Mutating a helical minibinder against the ribosomal silencing factor RsfS

The starting design was a 79-residue, three-helix minibinder set against RsfS from Phycisphaerae. All structures and binding outcomes here were computed, not measured.

Target sequence: MTTTPDEFTTRSTPGSTPASAKGPDAARLVAVEAARLVSDLRCEDIVVFDVTGMSQVTNFIVIASGTSDRQIKSVGSEVADLGAQHGFDRYGSDRDAASTWCVVDLVEVMVHLFEPATRGHYDLEMMWGDAPQVKWRRA

Starting binder sequence: GPKEDAKETEEKLLEYMEKKGIPLSPEVKALLEKVMKKVKKALEIEAEVPGSKLTNFLRFSAGDPARNFLKEVTEIHNQ

Structure prediction before any mutation:
């Protein structure tokens, strides 16, 4: 923890992220439950990254593929509801009329739902592929 | 644009390393190349994603990989 210049901090809007009601173990649980939820709703290729210490703004990133913009929108709403049930209020989400990409921002957990071609285009896995993956499937 | 911003980020990383006396060893050069792929990708996404709100929520900006790189090379140097 040394003299890294502030000029390499994030370019996102600073300082308004709400505090989680619970600690990092609660955020991990929500990420796992979100992965299980999107799997139950028939999204595919689900991965959970633990980006703690690698990201300035979140701790867990969930990425999954849906098959239609309607499924992506519906699953995104379900994820937001799940977050609220665990005390992780939705900070924001983005749904465009022709959206092939839905983001549900629960602050400590970010959930990305993609149509597969859009997922390959943005390739968020390349950016976080060095992060530990969290096992999310039920035993 | 994203290309110019990526070049600027790399120049700032190299200036920081020079100021701190961190040599561009083959190991550090390999780390820098890997990080610059991530920085470039982040900047391309920021420039391409519709709506500033989505970009703000992603917040995996070029700053995160650059910051993590500087921490790593500083630790290597201080061993």
């Amino acid at each position: 923890m040394t003299t890294t210049p502030d000029e390499f901090t994030t370019r996102s809007t600073p300082g308004s992220t709400p505090a989680s009601a619970k600690g990092p173990d609660a955020a991990r649980l929500v990420a796992v439950e979100a992965a299980r939820l999107v799997s139950d709703l028939r999204c595919e290729d689900i991965v959970v990254f633990d980006v703690t210490g690698m990201s300035q703004v979140t701790n867990f990133i969930v990425i999954a593929s849906g098959t239609s913009d309607r499924q992506i929108k519906s699953v995104g709403s379900e994820v937001a509801d799940l977050g609220a049930q665990h005390g992780f209020d939705r900070y924001g989400s983005d749904r465009d009329a022709a959206s092939t990409w839905c983001v549900v921002d629960l602050v400590e957990v970010m959930v990305h739902l993609f149509e597969p071609a859009t997922r390959g285009h943005y390739d968020l896995e390349m950016m976080w592929g060095d992060a530990p993956q969290v096992k999310w499937r039920r035993a | 644009g994203p290309k110019e911003d990526a070049k600027e980020t790399e120049e700032k990383l190299l200036e920081y390393m020079e100021k701190k006396g961190i040599p561009l060893s083959p190991e550090v050069k390999a780390l820098l190349e890997k990080v610059m792929k991530k920085v470039k990708k982040a900047l391309e996404i920021e420039a391409e994603v519709p709506g500033s709100k989505l970009t703000n929520f992603l917040r995996f900006s070029a700053g995160d990989p650059a910051r993590n790189f500087l921490k790593e090379v500083t630790e290597i140097h201080n061993q």

The binder's first helix lay against target Pro5 and Phe8, and its second ran along target His121 to Asp130. Its third reached target Phe8, Met54 to Val57, Trp101 and Trp128. Each step mutated the running best, initially this design, and was compared with it.

Step 1 made E48K and R59M. Binder Glu48, in the second helix, had hydrogen-bonded to target His121, and Arg59, in the third, had rested on target Val57. The predicted effect on binding was strongly unfavorable. No reliable complex emerged, perhaps because the charge reversal disrupted the histidine bond.

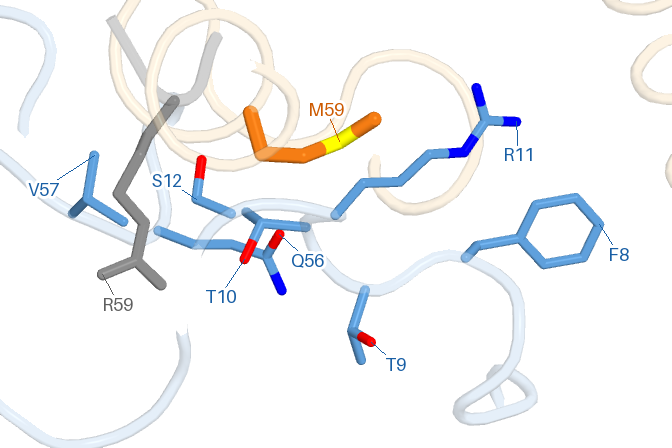
R59M overlaid on the earlier pose near target Arg11 and Val57, with the old side chain gray, the new one orange and target residues blue. Each close-up shows one of several predicted models, with close polar atoms joined by dashes; a bond that most other predictions lack is treated as absent in the text.

Step 2 made F57K and D64E in the third helix. Binder Phe57 had grazed target Met110, while Asp64 had touched target Ser55 and bonded to the Gln56 backbone. The prediction was essentially no change in binding, and neither mutation was kept. Lys57 formed a salt bridge with target Asp105, and Glu64 bonded to Ser55 and the Gln56 backbone. The cost of shedding water may have offset these polar gains.

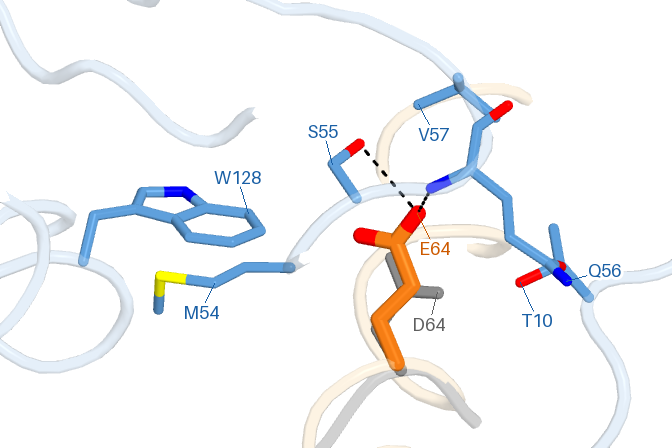
D64E beside target Ser55 and Gln56.

Step 3 made K38W and K53Q. Binder Lys38, in the second helix, had lain on target Met127 and paired with Asp130, whereas Lys53, in the third, had only brushed target Gly92. Predicted binding strength fell sharply. The variant found no dependable placement, plausibly because tryptophan was bulky and could not pair with the aspartate.

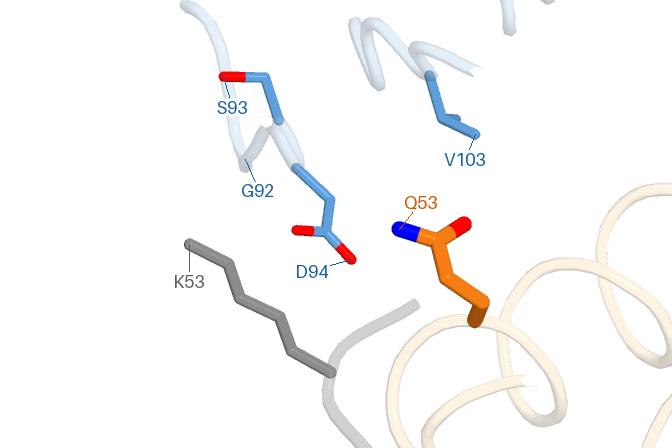
K53Q overlaid on the earlier pose near target Gly92 and Asp94.

Step 4 made K38E and E46S in the second helix, where binder Lys38 had bridged to target Asp130 and Glu46 to target Arg11. With both in place, the binder was predicted to bind far more loosely. Its position became uncertain, probably because these salt bridges were removed and Glu38 would repel Asp130.

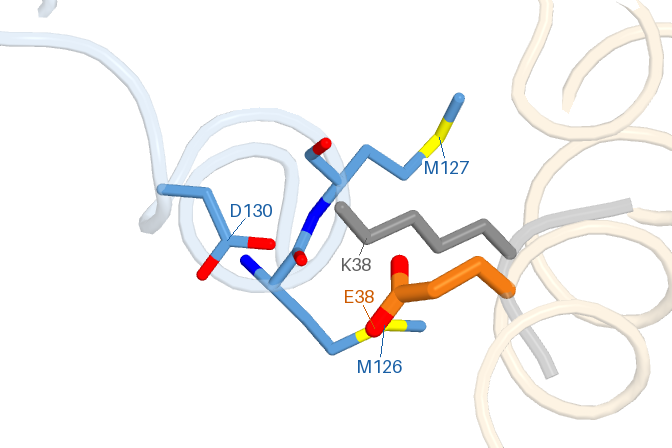
K38E overlaid on the earlier pose near target Met127 and Asp130.

Step 5 made K34E and F57W. Binder Lys34, in the second helix, had also paired with target Asp130, and Phe57 had lightly touched target Met110. The computed verdict was strongly unfavorable. No trustworthy pose remained. Repulsion from Asp130 was a likely cause, although the larger ring may also have crowded the interface.

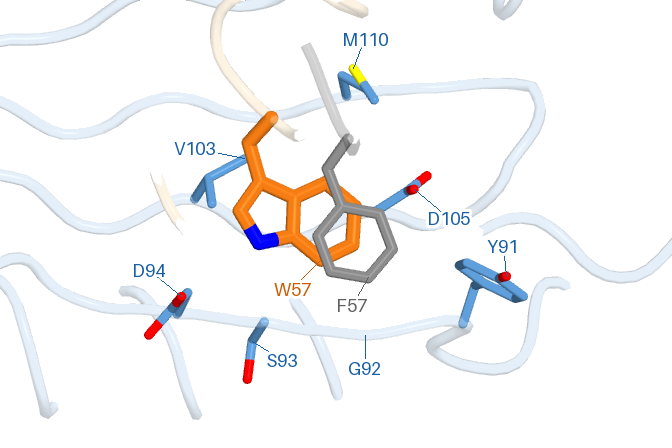
F57W near target Val103, Asp105 and Met110.

Step 6 made K41F and L70P. Binder Lys41, in the second helix, had bonded to the backbone of target His121 and Tyr122, and Leu70, in the third, had covered target Thr4 and Phe8. The result was a worse predicted binder. The complex was poorly defined, perhaps because phenylalanine could not donate those bonds and proline tends to break helices.

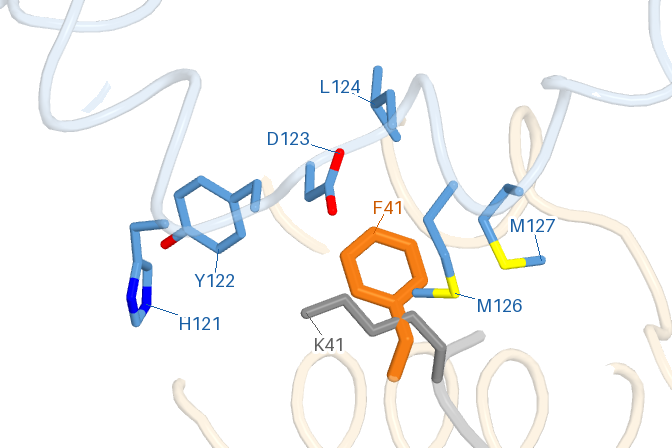
K41F near target His121, Tyr122 and Met126.

Step 7 made I45N and G63E. Binder Ile45, in the second helix, had leaned on target Tyr122, and Gly63, in the third, had just reached target Phe8 and Thr9. Predicted binding strength grew greatly, and the variant became the running best. Asn45 stayed against Tyr122 and added a bond to its backbone. Glu63 bonded to target Thr9 and Thr10 and paired with Arg11, while binder Arg67 gained backbone bonds to target Asp6 and Phe8. Anchoring the target's N-terminal segment probably helped, though neither mutation was tested alone.

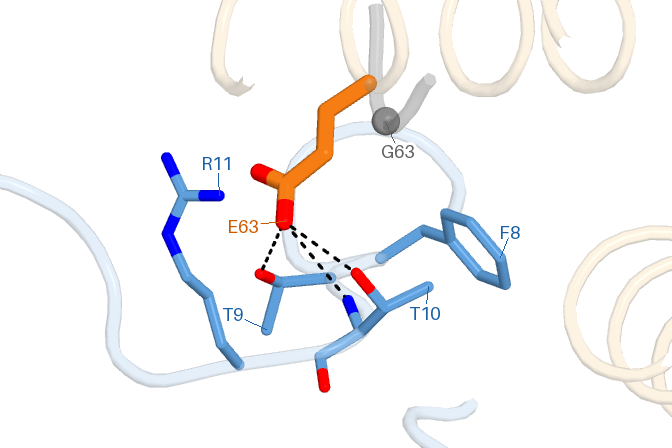
G63E beside target Thr9, Thr10 and Arg11.

Step 8 made Y16K and N68W. Binder Tyr16, in the first helix, had contacted target Thr2, Thr4 and Pro5, and Asn68, in the third, had bonded to the target Met54 backbone. Thus altered, the binder was expected to hold the target more loosely. Lys16 made no lasting contact, Trp68 touched Met54 without the bond, and the binder shifted, losing first-helix contacts with target Phe8. The ring and the amide may both have steadied the pose.

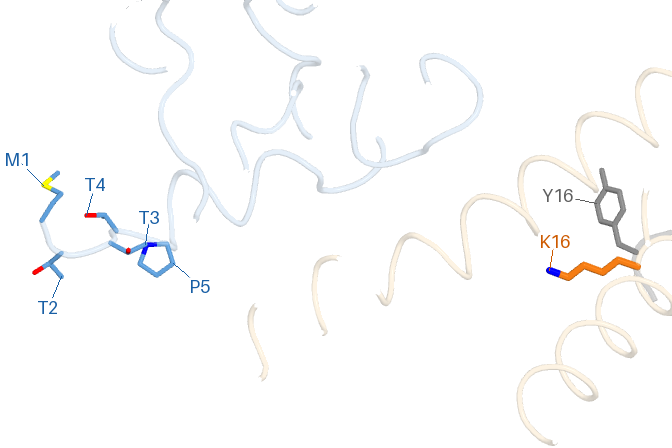
Y16K near target Thr2, Thr4 and Pro5.

Step 9 made L13Y and E63Q. Binder Leu13, in the first helix, had touched target Phe8, and Glu63 had engaged target Thr9 to Arg11. The predicted effect was unfavorable. Tyr13 still met Phe8, but Gln63 merely rested on Thr9, and the pose moved. Glutamine apparently gave up the polar network without gaining useful packing, and a new bridge from binder Lys53 to target Asp94 did not compensate.

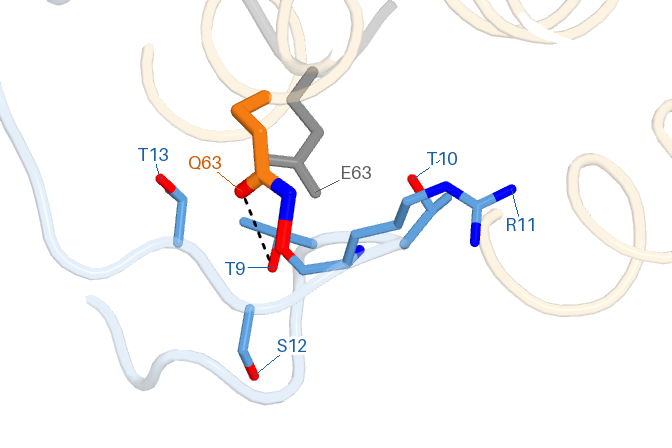
E63Q near target Thr9, Thr10 and Arg11.

Step 10 made E63L and P65F in the third helix. Binder Glu63 had bonded to the target threonines and Arg11, while Pro65 had lacked a consistent partner. The outcome was a better predicted binder and a new running best. In a shifted pose, Leu63 sat against target Phe8, and Phe65 against target Met127 and Trp128. Nonpolar burial seemingly outweighed the lost polar bonds, and removing proline may have stabilized the helix.

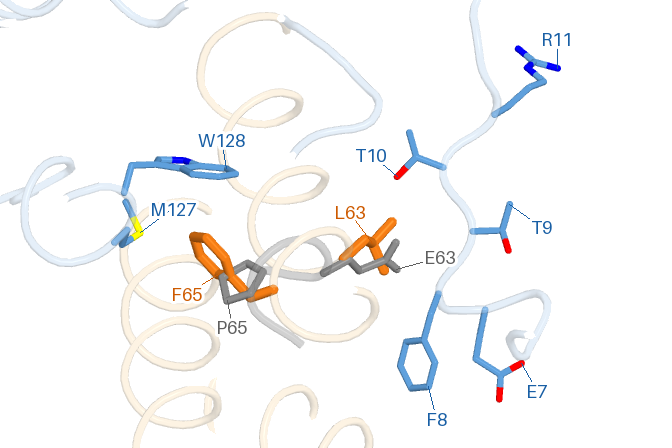
E63L and P65F with target Phe8, Met127 and Trp128.

Step 11 made K53L and L54R early in the third helix. Binder Lys53 had by then contacted target Tyr91, Gly92 and Asp94 and paired with Asp105, and Leu54 had touched target Asp96, Trp101 and Val103. Modelled binding strength rose, and both mutations were carried forward. Leu53 lay along target Gly92 to Asp94. Arg54 kept the leucine's partners, reached Arg95, and added a salt bridge and a main-chain bond to Asp94. Its long stem and charged tip appeared to suit this partly greasy, partly acidic surface.

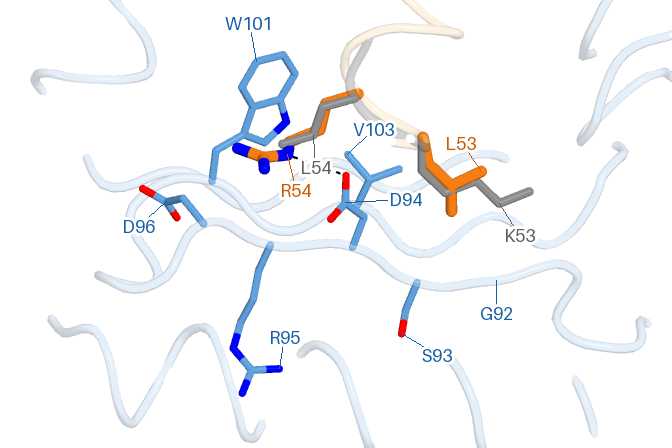
K53L and L54R with target Gly92 to Asp96, Trp101 and Val103.

Step 12 made R67I and N68M in the third helix. Binder Arg67 had touched target Thr4 and Gln56, and Asn68 had bonded to the target Met54 backbone. So changed, the binder was predicted to bind much less tightly. Ile67 reached only Gln56, and Met68 touched Met54 without bonding. Nonpolar side chains seemed to serve this loop poorly.

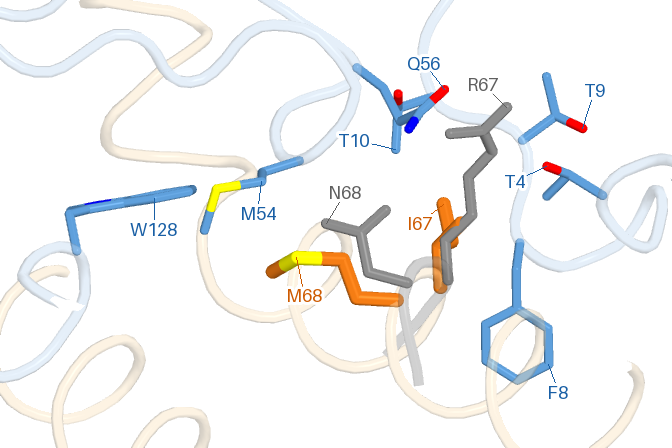
R67I and N68M near target Thr4, Met54 and Gln56.

Step 13 made K12Y and F60H. Binder Lys12, in the first helix, had lain against target Glu7, and Phe60, in the third, against target Thr10 and Val57. The computed effect was about neutral, so the running best stood. Tyr12 had no stable partner, and His60 retained only Val57, suggesting that the lost contacts contributed little.

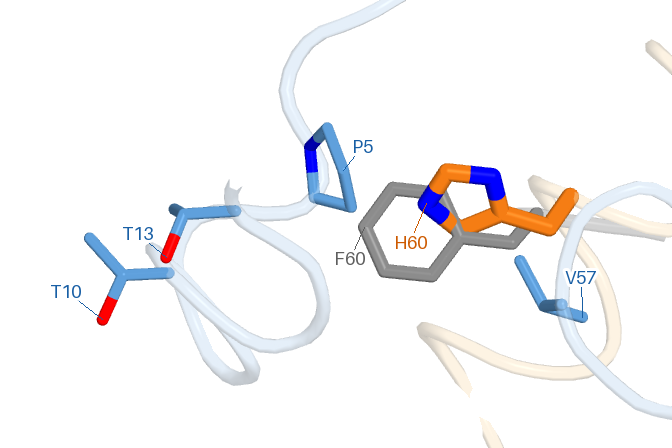
F60H near target Thr10 and Val57.

Step 14 made V49K and L63V. Binder Val49, in the loop before the third helix, had touched target Tyr122, and Leu63 had touched target Phe8. This gave a weaker predicted binder. Lys49 no longer held Tyr122, while Val63 still met Phe8. Lost loop packing or valine's shorter reach could have been responsible.

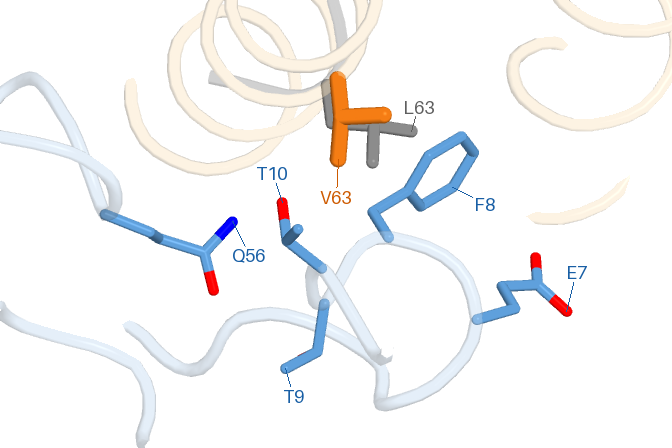
L63V near target Phe8.

Step 15 made R54K and K71L in the third helix. Binder Arg54 had spanned target Asp94 to Asp96, Trp101 and Val103, whereas Lys71 had skimmed target Thr4 and Gly53. Expected binding strength shrank greatly. The binder moved, Leu71 met target Gln56, and Lys54 made no persistent contact. Since leucine had also occupied this site, packing probably mattered there, and charge alone seemed insufficient.

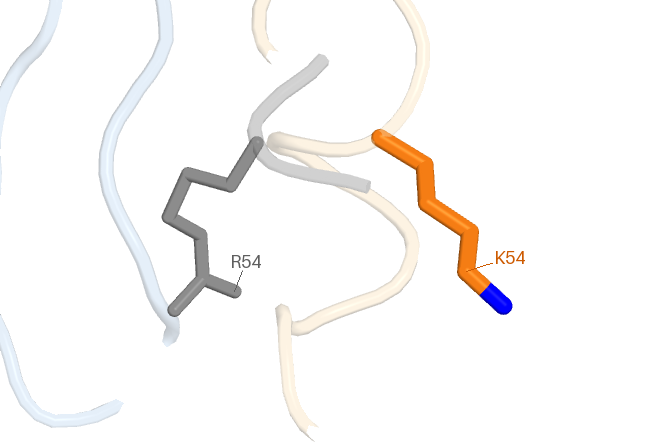
R54K, with the earlier binder overlaid on the new pose.

Step 16 made L63G and N68S, at the binder residues touching target Phe8 and Met54, respectively. With this pair, the binder was predicted to bind far more weakly. Neither new residue kept a regular contact, presumably because glycine had no side chain and serine was too short.

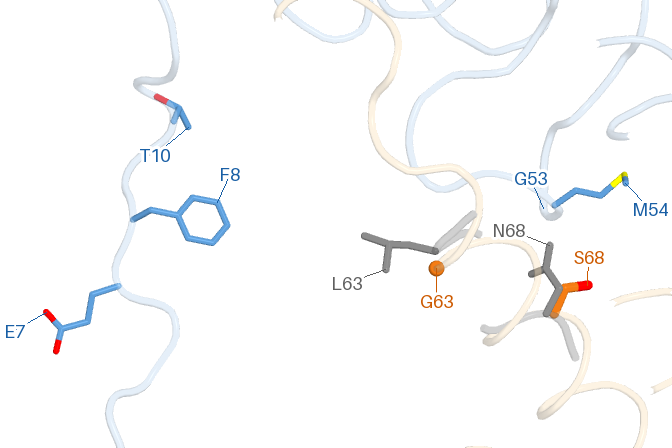
L63G and N68S near target Phe8 and Met54.

The best design overall came from step 11. It differed from the start by I45N, K53L, L54R, G63L and P65F, and was predicted to bind far better, through a confidently modelled interface.

Final binder sequence: GPKEDAKETEEKLLEYMEKKGIPLSPEVKALLEKVMKKVKKALENEAEVPGSLRTNFLRFSALDFARNFLKEVTEIHNQ

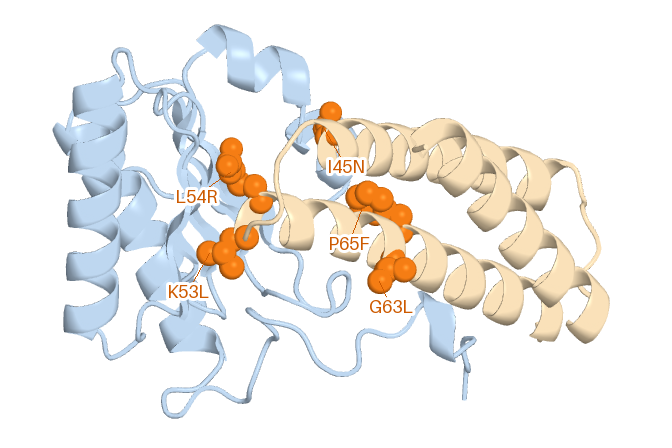
The final complex, with the target pale blue, the binder pale orange and the changed side chains as orange spheres.

Because mutations came in pairs, preferences at single positions remained inferences. The predictions favored nonpolar binder residues on the target's aromatic patches, with Leu63 on Phe8, Phe65 on Met127 and Trp128, and Tyr16 retained against Pro5. They favored binder Leu53 and Arg54 around target Asp94, and Lys34 and Lys38 facing target Asp130. They also favored hydrogen-bond donors toward the target backbone, namely binder Lys41 and Asn45 at His121 and Tyr122, and Asn68 at Met54. Binder positions 12 and 60 appeared more tolerant. The predictions argued against acidic residues opposite target Asp130 and, in the binder, against proline at 70, lysine at 54, shortening Leu63 and replacing Asn68.